# Mutating a minibinder against bleomycin resistance protein

The target is bleomycin resistance protein from Nitrobacteraceae.

Target sequence: MTDVTFEPAIPVLRIYDIAKAKEFYVDFLGFAIDWEHRYGPDFPLYMQVSRGGVKLHLSEHYGDGTPGSVVYIRGSNIAAFAKELNDKQARFARPSPTDTAPKITDPFGNVLRFDDATNTH

Starting binder sequence: MSEEEIRQAVLRFLKRRVEYAEEKHIEAFELKQENSDDDVISEYAEELQESYLRQIKALDFLIVALEQQ

Backbone model:
């Protein structure tokens, strides 16, 4: 009998402007687009983006993800990530370059709460 | 109109309404980004974002519920 195994959960976030989603997740946060999917040319887009072991699904589908969801992302060297964002064009609100737990809101109200694994819970 | 035709008309209305709220939410987000150094405008923009986000949540729920009938 084979035990059930799962891979890490992937948060699904509601979006409704593909160009602005790509500007935020790819251009600002430095995620890569792994794949995009539509059932047809007028259908909602569903896509996977990833960086550093974190995967997110971004969905135009009604009812996929609650608009304004919160995702908690632990990692290492988070201050370096905050500095990277702080050095970029200031179109989006940028964290302090030394922030070890930046809270970053996307154009759709979804919140990414990063946290250095060395911080105490 | 048949029940299915009425259902589709209501769905079209709800989808147009949510699209409007989505556009307004993004506009409010951008208003805040563009005015981060003005506390009055930033606070107003944040209130608009919260209002439209609540509308989007409710409309998404209604669309899904109606599509499942």
């Amino acid at each position: 009998m084979t035990d059930v195994t799962f891979e890490p959960a992937i948060p699904v976030l509601r979006i409704y402007d593909i160009a602005k989603a790509k500007e935020f997740y790819v251009d600002f946060l430095g995620f890569a687009i792994d794949w995009e999917h539509r059932y047809g040319p007028d259908f909602p887009l569903y896509m996977q983006v990833s960086r550093g072991g974190v995967k997110l699904h971004l969905s135009e589908h009604y009812g996929d993800g609650t608009p304004g969801s919160v995702v908690y992302i632990r990692g290492s060297n988070i201050a370096a990530f905050a500095k990277e964002l702080n050095d970029k064009q200031a179109r989006f609100a940028r964290p302090s370059p030394t922030d070890t737990a930046p809270k970053i809101t996307d154009p759709f109200g979804n919140v990414l709460r990063f946290d250095d694994a060395t911080n105490t819970h | 109109m048949s029940e299915e035709e009425i259902r589709q008309a209501v769905l079209r209305f709800l989808k147009r309404r949510v699209e409007y709220a989505e556009e307004k939410h993004i506009e409010a987000f951008e208003l805040k980004q563009e005015n981060s150094d003005d506390d009055v405008i930033s606070e107003y923009a944040e209130e608009l974002q919260e209002s439209y986000l609540r509308q989007i949540k409710a409309l998404d729920f209604l669309i899904v519920a109606l599509e499942q009938q």

All structures here, and all verdicts on whether binding rises, falls or holds, are computed rather than measured.

1. H25I+Q33T+I63F, made on the starting design as the current lead, gives a large predicted loss. On binder helix 1, His25 hydrogen-bonds to the target's Tyr16 and Pro107 backbone, and Gln33 to the target's Ala93 backbone. Neither replacement keeps these bonds, while Phe63 on helix 2 still meets target Tyr62. The missing polar contacts are a plausible cause, but no single mutation can be blamed.

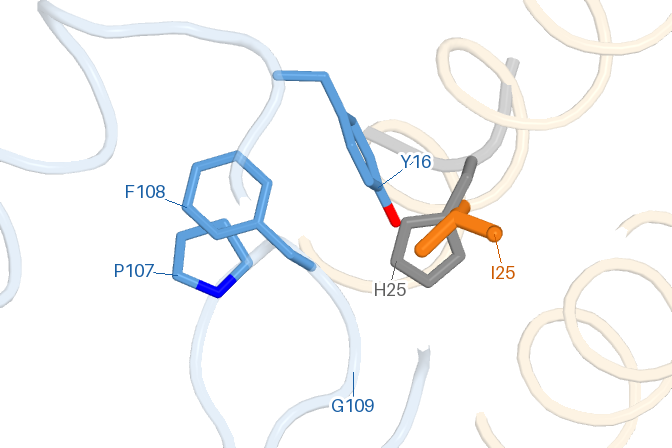
H25I beside Tyr16, Pro107 and Phe108, with the old side chain gray, the new one orange and target residues blue. Dashes in these pictures mark polar contacts in a single prediction; the text counts only contacts that most of the models share.

2. H25F alone leaves predicted affinity about the same and is not kept. The phenyl ring gives up the histidine's hydrogen bonds but lies against target Pro107, Phe108 and Gly109. Those bonds therefore seem dispensable when an aromatic ring covers this patch.

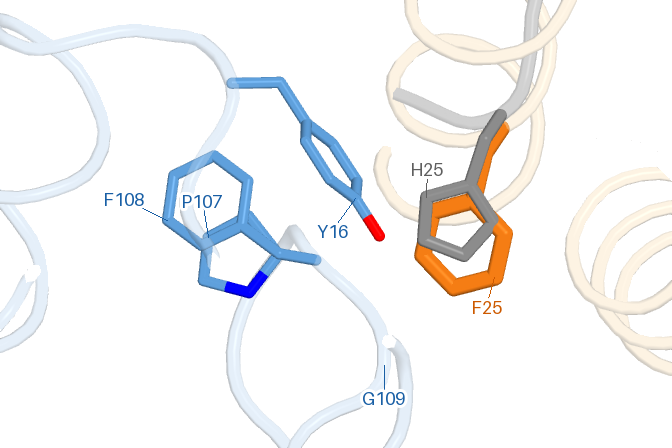
H25F with target Tyr16, Pro107, Phe108 and Gly109.

3. Q33M+D60V is strongly disfavored by the calculation. Binder Met33 still rests on target Phe92 but has no hydrogen bond to Ala93. On helix 2, Asp60 pairs with target Arg14 and touches Tyr62, whereas valine only grazes target Gly63. Each mutation trades a polar partner for a nonpolar one, and either could account for the loss.

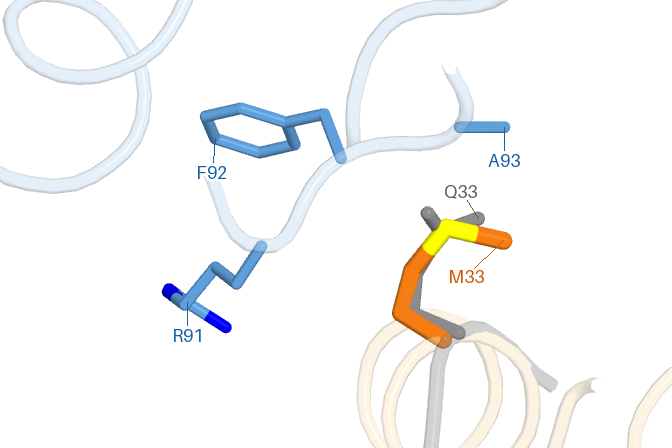
Q33M next to target Arg91, Phe92 and Ala93.

4. With K15W, the modelled interaction gets weaker. This helix 1 position contacts target Tyr62 as either lysine or tryptophan, but binder Asp60 now loses touch with that tyrosine. The bulky indole may disturb how neighboring side chains fit around the ring.

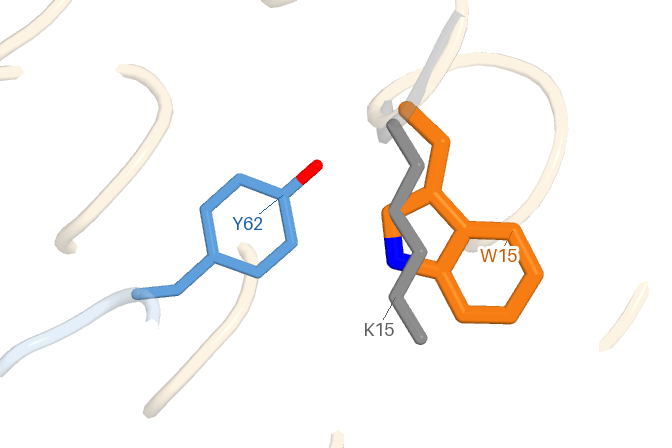
K15W and target Tyr62.

5. L53Q is predicted to be harmless, and the current lead stays. Leu53, on helix 2, covers target Pro67 and Gly68, while glutamine reaches only the proline. Binder Asp60 also gains a hydrogen bond to the target's Gly63 backbone, which may offset the reduced packing.

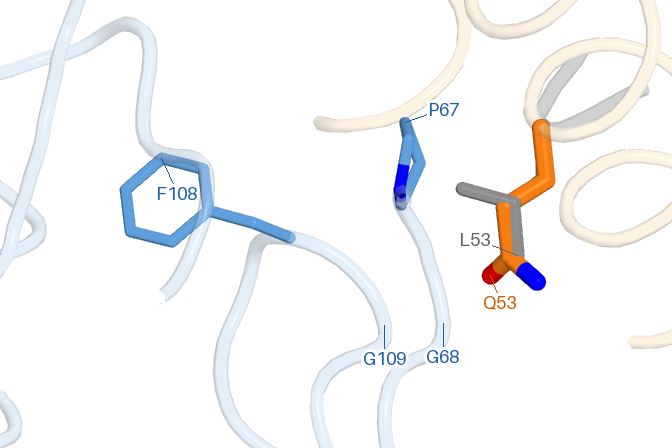
L53Q near target Pro67, Gly68, Phe108 and Gly109.

6. For E30W+Q33F+L53Q, predicted affinity decreases sharply. The design cannot be placed reliably on the target, so its contacts are unknown. L53Q was tolerated alone, which points toward the helix 1 mutations. Tryptophan cannot reproduce the salt bridges from binder Glu30 to target Lys20 and Arg91, and phenylalanine lacks the amide that links binder Gln33 to target Ala93.

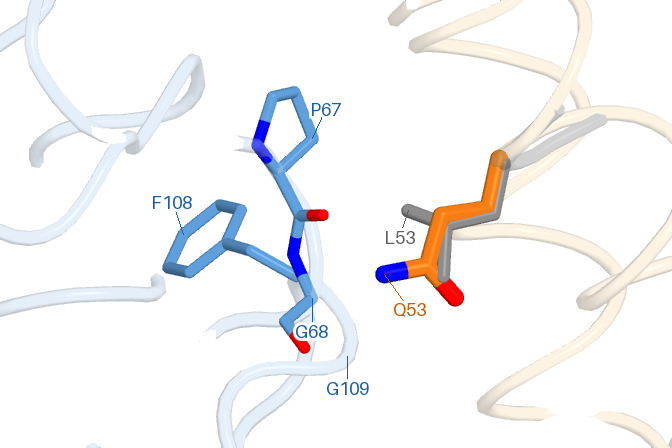
L53Q, with the variant laid onto the earlier design's pose, near target Pro67 and Gly68.

7. I56M is disfavored by the calculation. From helix 2, Ile56 spans target Tyr16 and Pro67. Methionine holds only the tyrosine, and binder Ile26 loses its own contact with that ring. The branched isoleucine probably fills this space better than a flexible chain of similar hydrophobicity.

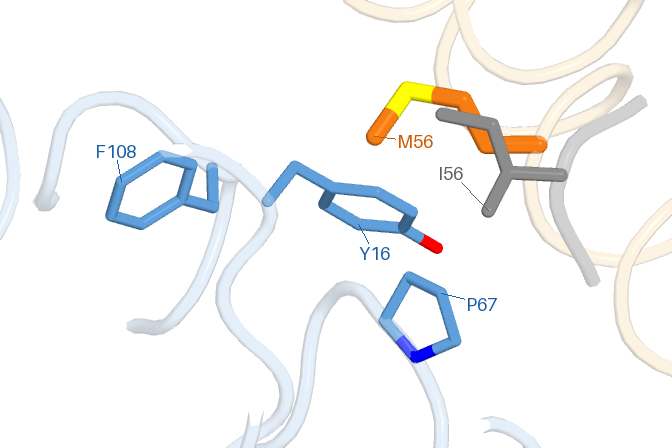
I56M among target Tyr16, Pro67 and Phe108.

8. With F29Y+S36Q+K57R, predicted affinity increases, and this design becomes the current lead. Tyr29 on helix 1 retains the ring's contacts with target Phe92, Asp106 and Pro107, and now also meets Thr105 and hydrogen-bonds to its backbone. In the binder's loop, Gln36 reaches target Ala93, where serine had no lasting partner. Arg57 on helix 2 lies along target Thr66 and Pro67 as lysine did, adding a hydrogen bond to the proline's backbone. Each mutation adds to the existing interface, so the credit cannot be apportioned.

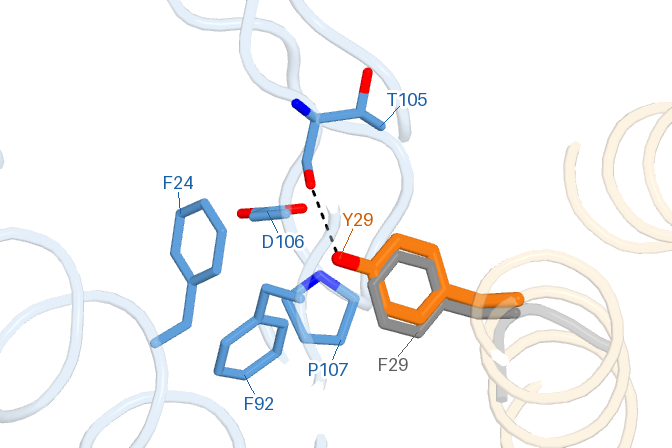
F29Y with target Phe24, Phe92, Thr105, Asp106 and Pro107.

9. Y29H+E30R is predicted to be very harmful. No dependable bound arrangement emerges, leaving only the old contacts to reason from. Histidine is shorter than binder Tyr29 and may not reach the target's Thr105 backbone. Arginine in place of binder Glu30 would put a positive charge opposite target Lys20 and Arg91, likely turning attraction into repulsion.

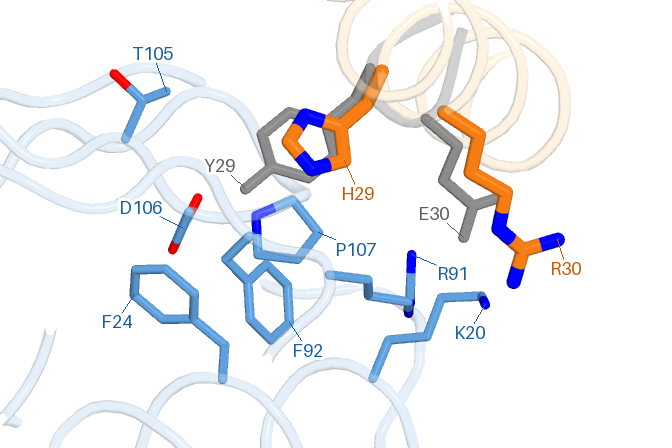
Y29H+E30R, laid onto the earlier design's pose, near target Lys20, Arg91, Phe92 and Thr105.

10. E22D+L53A+R57H makes the modelled interaction much weaker. The binder's placement is uncertain here too. In the current lead, Glu22 on helix 1 pairs with target Arg14 and touches Tyr16, while binder Leu53 and Arg57 cover the target loop from Thr66 to Gly68. All the replacements are shorter, so lost reach is a reasonable guess.

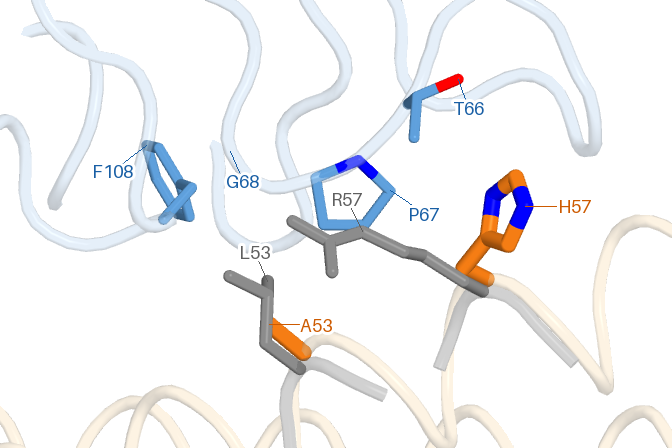
R57H and L53A with target Thr66, Pro67, Gly68 and Phe108.

11. E22L+H25Q+E30A brings a large predicted loss. Binder Leu22 sits against target Tyr16 and Phe108 without the salt bridge to Arg14. Binder Gln25 keeps the bond to the target's Pro107 backbone but lets go of Tyr16 and Phe108. Binder Ala30 cannot pair with target Lys20 or Arg91, and binder Ile26 slips away from target Tyr16 and Lys20. Too much changes along helix 1 to single out one cause.

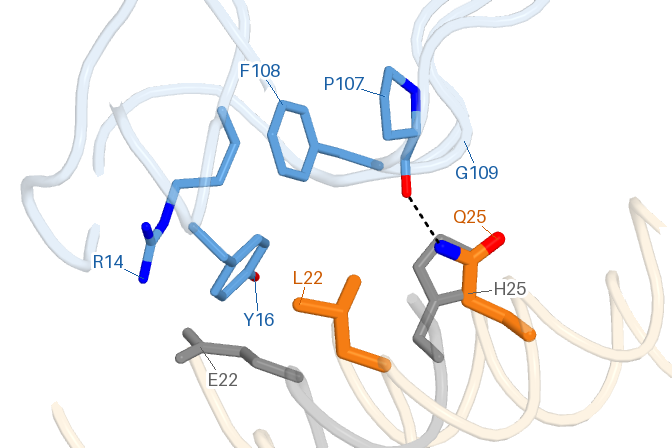
H25Q and E22L beside target Arg14, Tyr16, Pro107 and Phe108.

12. H25V+L53F is heavily disfavored by the calculation. There is no trustworthy model of the complex to inspect. Valine at binder position 25 offers target Pro107 and Phe108 neither a ring nor a polar group, much like isoleucine in design 1. Phenylalanine at binder position 53 might also crowd target Pro67 and Gly68.

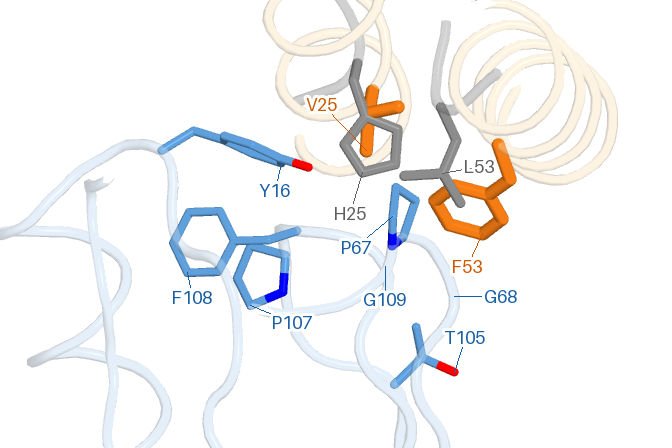
H25V+L53F with target Tyr16, Pro67, Gly68, Pro107 and Phe108.

13. E22Q+H25F yields a predicted gain, and both mutations pass into the current lead. Binder Gln22 stays against target Tyr16 but gives up the salt bridge to Arg14. Binder Phe25 again exchanges hydrogen bonds for contact with target Pro107, Phe108 and Gly109, and binder Arg57 picks up a hydrogen bond to the target's Gly68 backbone. H25F was neutral on the starting design, so the gain may come from Gln22, from the pair, or from the changed background. Evidently the calculation does not require a salt bridge at position 22.

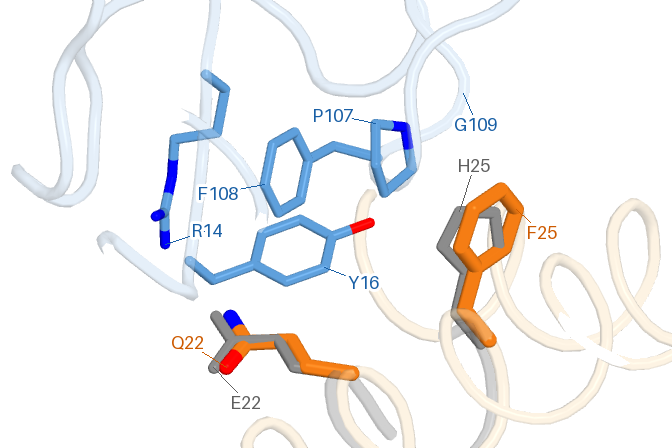
E22Q+H25F near target Arg14, Tyr16, Pro107, Phe108 and Gly109.

14. E43D has no appreciable effect on predicted affinity and is not adopted. Neither acid at this helix 2 position engages the target consistently, and the charge is conserved.

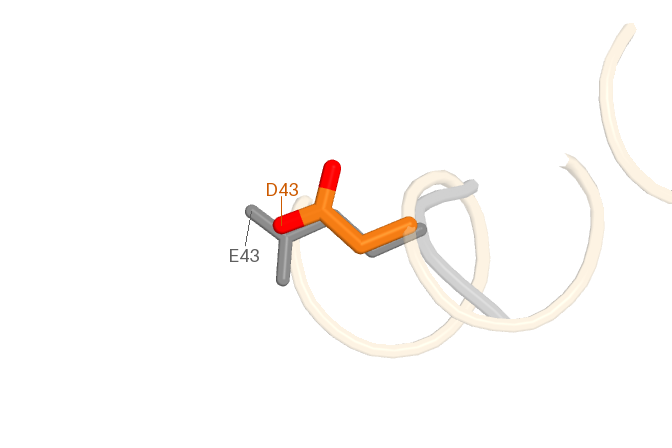
E43D, with no target residue close enough to draw.

15. V40Y is neutral in the calculation, so the current lead stands. Tyrosine is much larger than valine, yet it likewise finds no stable partner on the target from this early part of helix 2.

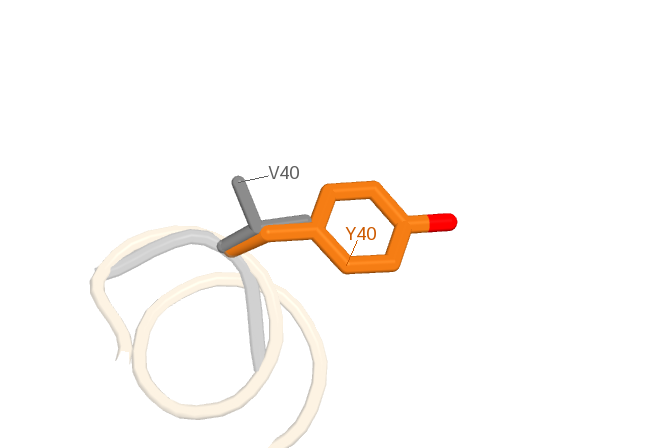
V40Y, with no target residue in drawing range.

16. After S51Y, the modelled interaction is about as strong as before, and serine is retained. This helix 2 site stays out of the interface with either residue, so the added ring apparently contributes little.

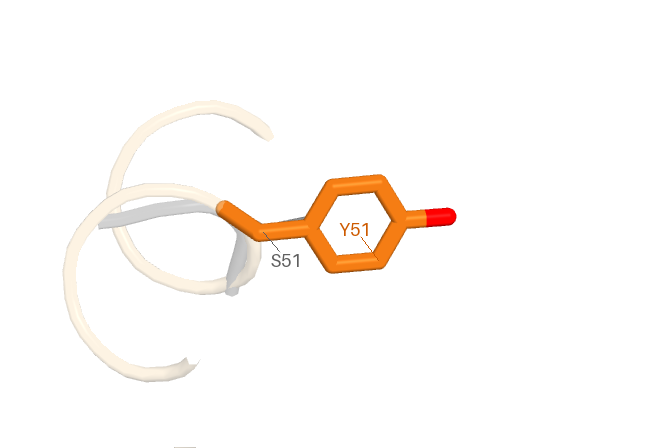
S51Y, without any target residue near enough to show.

17. L48A is predicted to be harmless but is not carried forward. Neither leucine nor alanine here on helix 2 makes a persistent target contact, which probably explains why trimming the side chain matters so little.

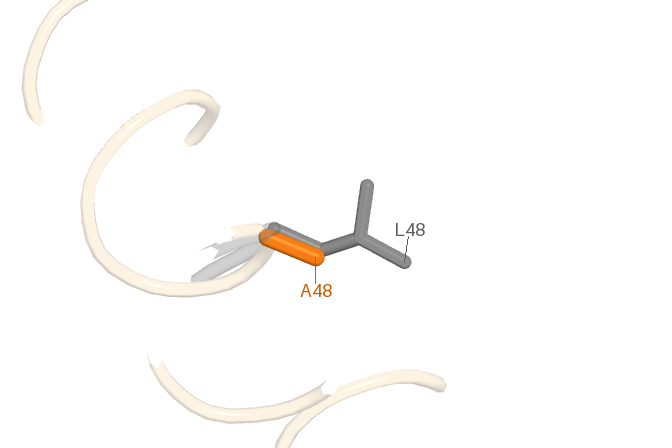
L48A, too far from the target for any of its residues to be drawn.

18. V18A is predicted to be helpful and joins the current lead. Val18 on helix 1 rests against target Tyr62, whereas alanine only brushes it. No new contact explains the gain, although a smaller side chain may leave the tyrosine more room among binder Lys15, Asp60, Ile63 and Val64.

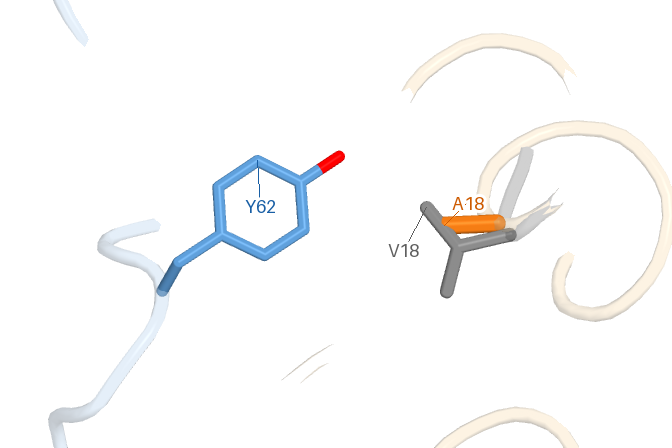
V18A beside target Tyr62.

The best design overall is design 18, which carries V18A+E22Q+H25F+F29Y+S36Q+K57R. The calculation favors it over the starting design by a large margin and models its interface with confidence.

Final binder sequence: MSEEEIRQAVLRFLKRRAEYAQEKFIEAYELKQENQDDDVISEYAEELQESYLRQIRALDFLIVALEQQ

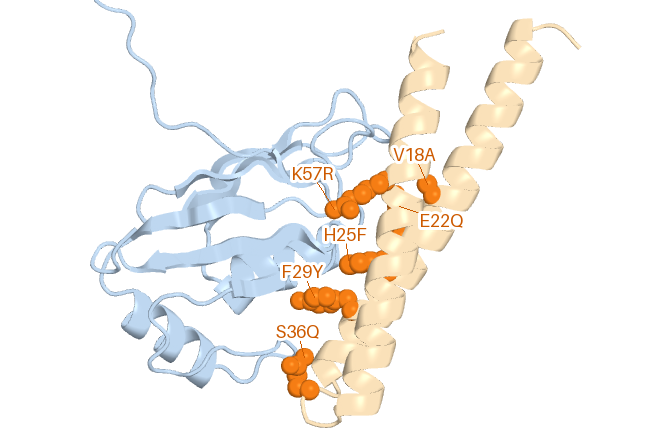
The whole final complex, with the target pale blue, the binder pale orange and side chains that differ from the start as orange spheres.

Against this target, the predictions favor a binder whose helix 1 presents aromatic rings to the surface around target Pro107. Histidine or phenylalanine serves at position 25, and tyrosine at 29 combines ring packing with a bond to the target's Thr105 backbone. Between them, Ile26 supplies nonpolar contact with target Tyr16 and Phe108. The favored designs keep Glu30 opposite target Lys20 and Arg91, and Gln33 and Gln36 at target Ala93. Position 22 accepts glutamate or glutamine against target Tyr16, with glutamine in the best design.

On helix 2, the predictions favor branched Ile56 between target Tyr16 and Pro67, Arg57 bonded to the backbone of target Pro67 and Gly68, and Asp60 paired with target Arg14. Position 53 tolerates leucine or glutamine. Around target Tyr62, the preferred binder arrangement is a small residue at 18 and lysine at 15, alongside nonpolar Ile63 and Val64.

The clearest things to avoid are tryptophan at binder position 15 and methionine at 56, each a predicted loss on its own. Designs that remove the ring at 25, the acid at 30 or 60, or the glutamine at 33 are all strongly disfavored, though those mutations always come with others. Changes at 40, 43, 48 and 51, away from the interface, leave predicted affinity about where it was.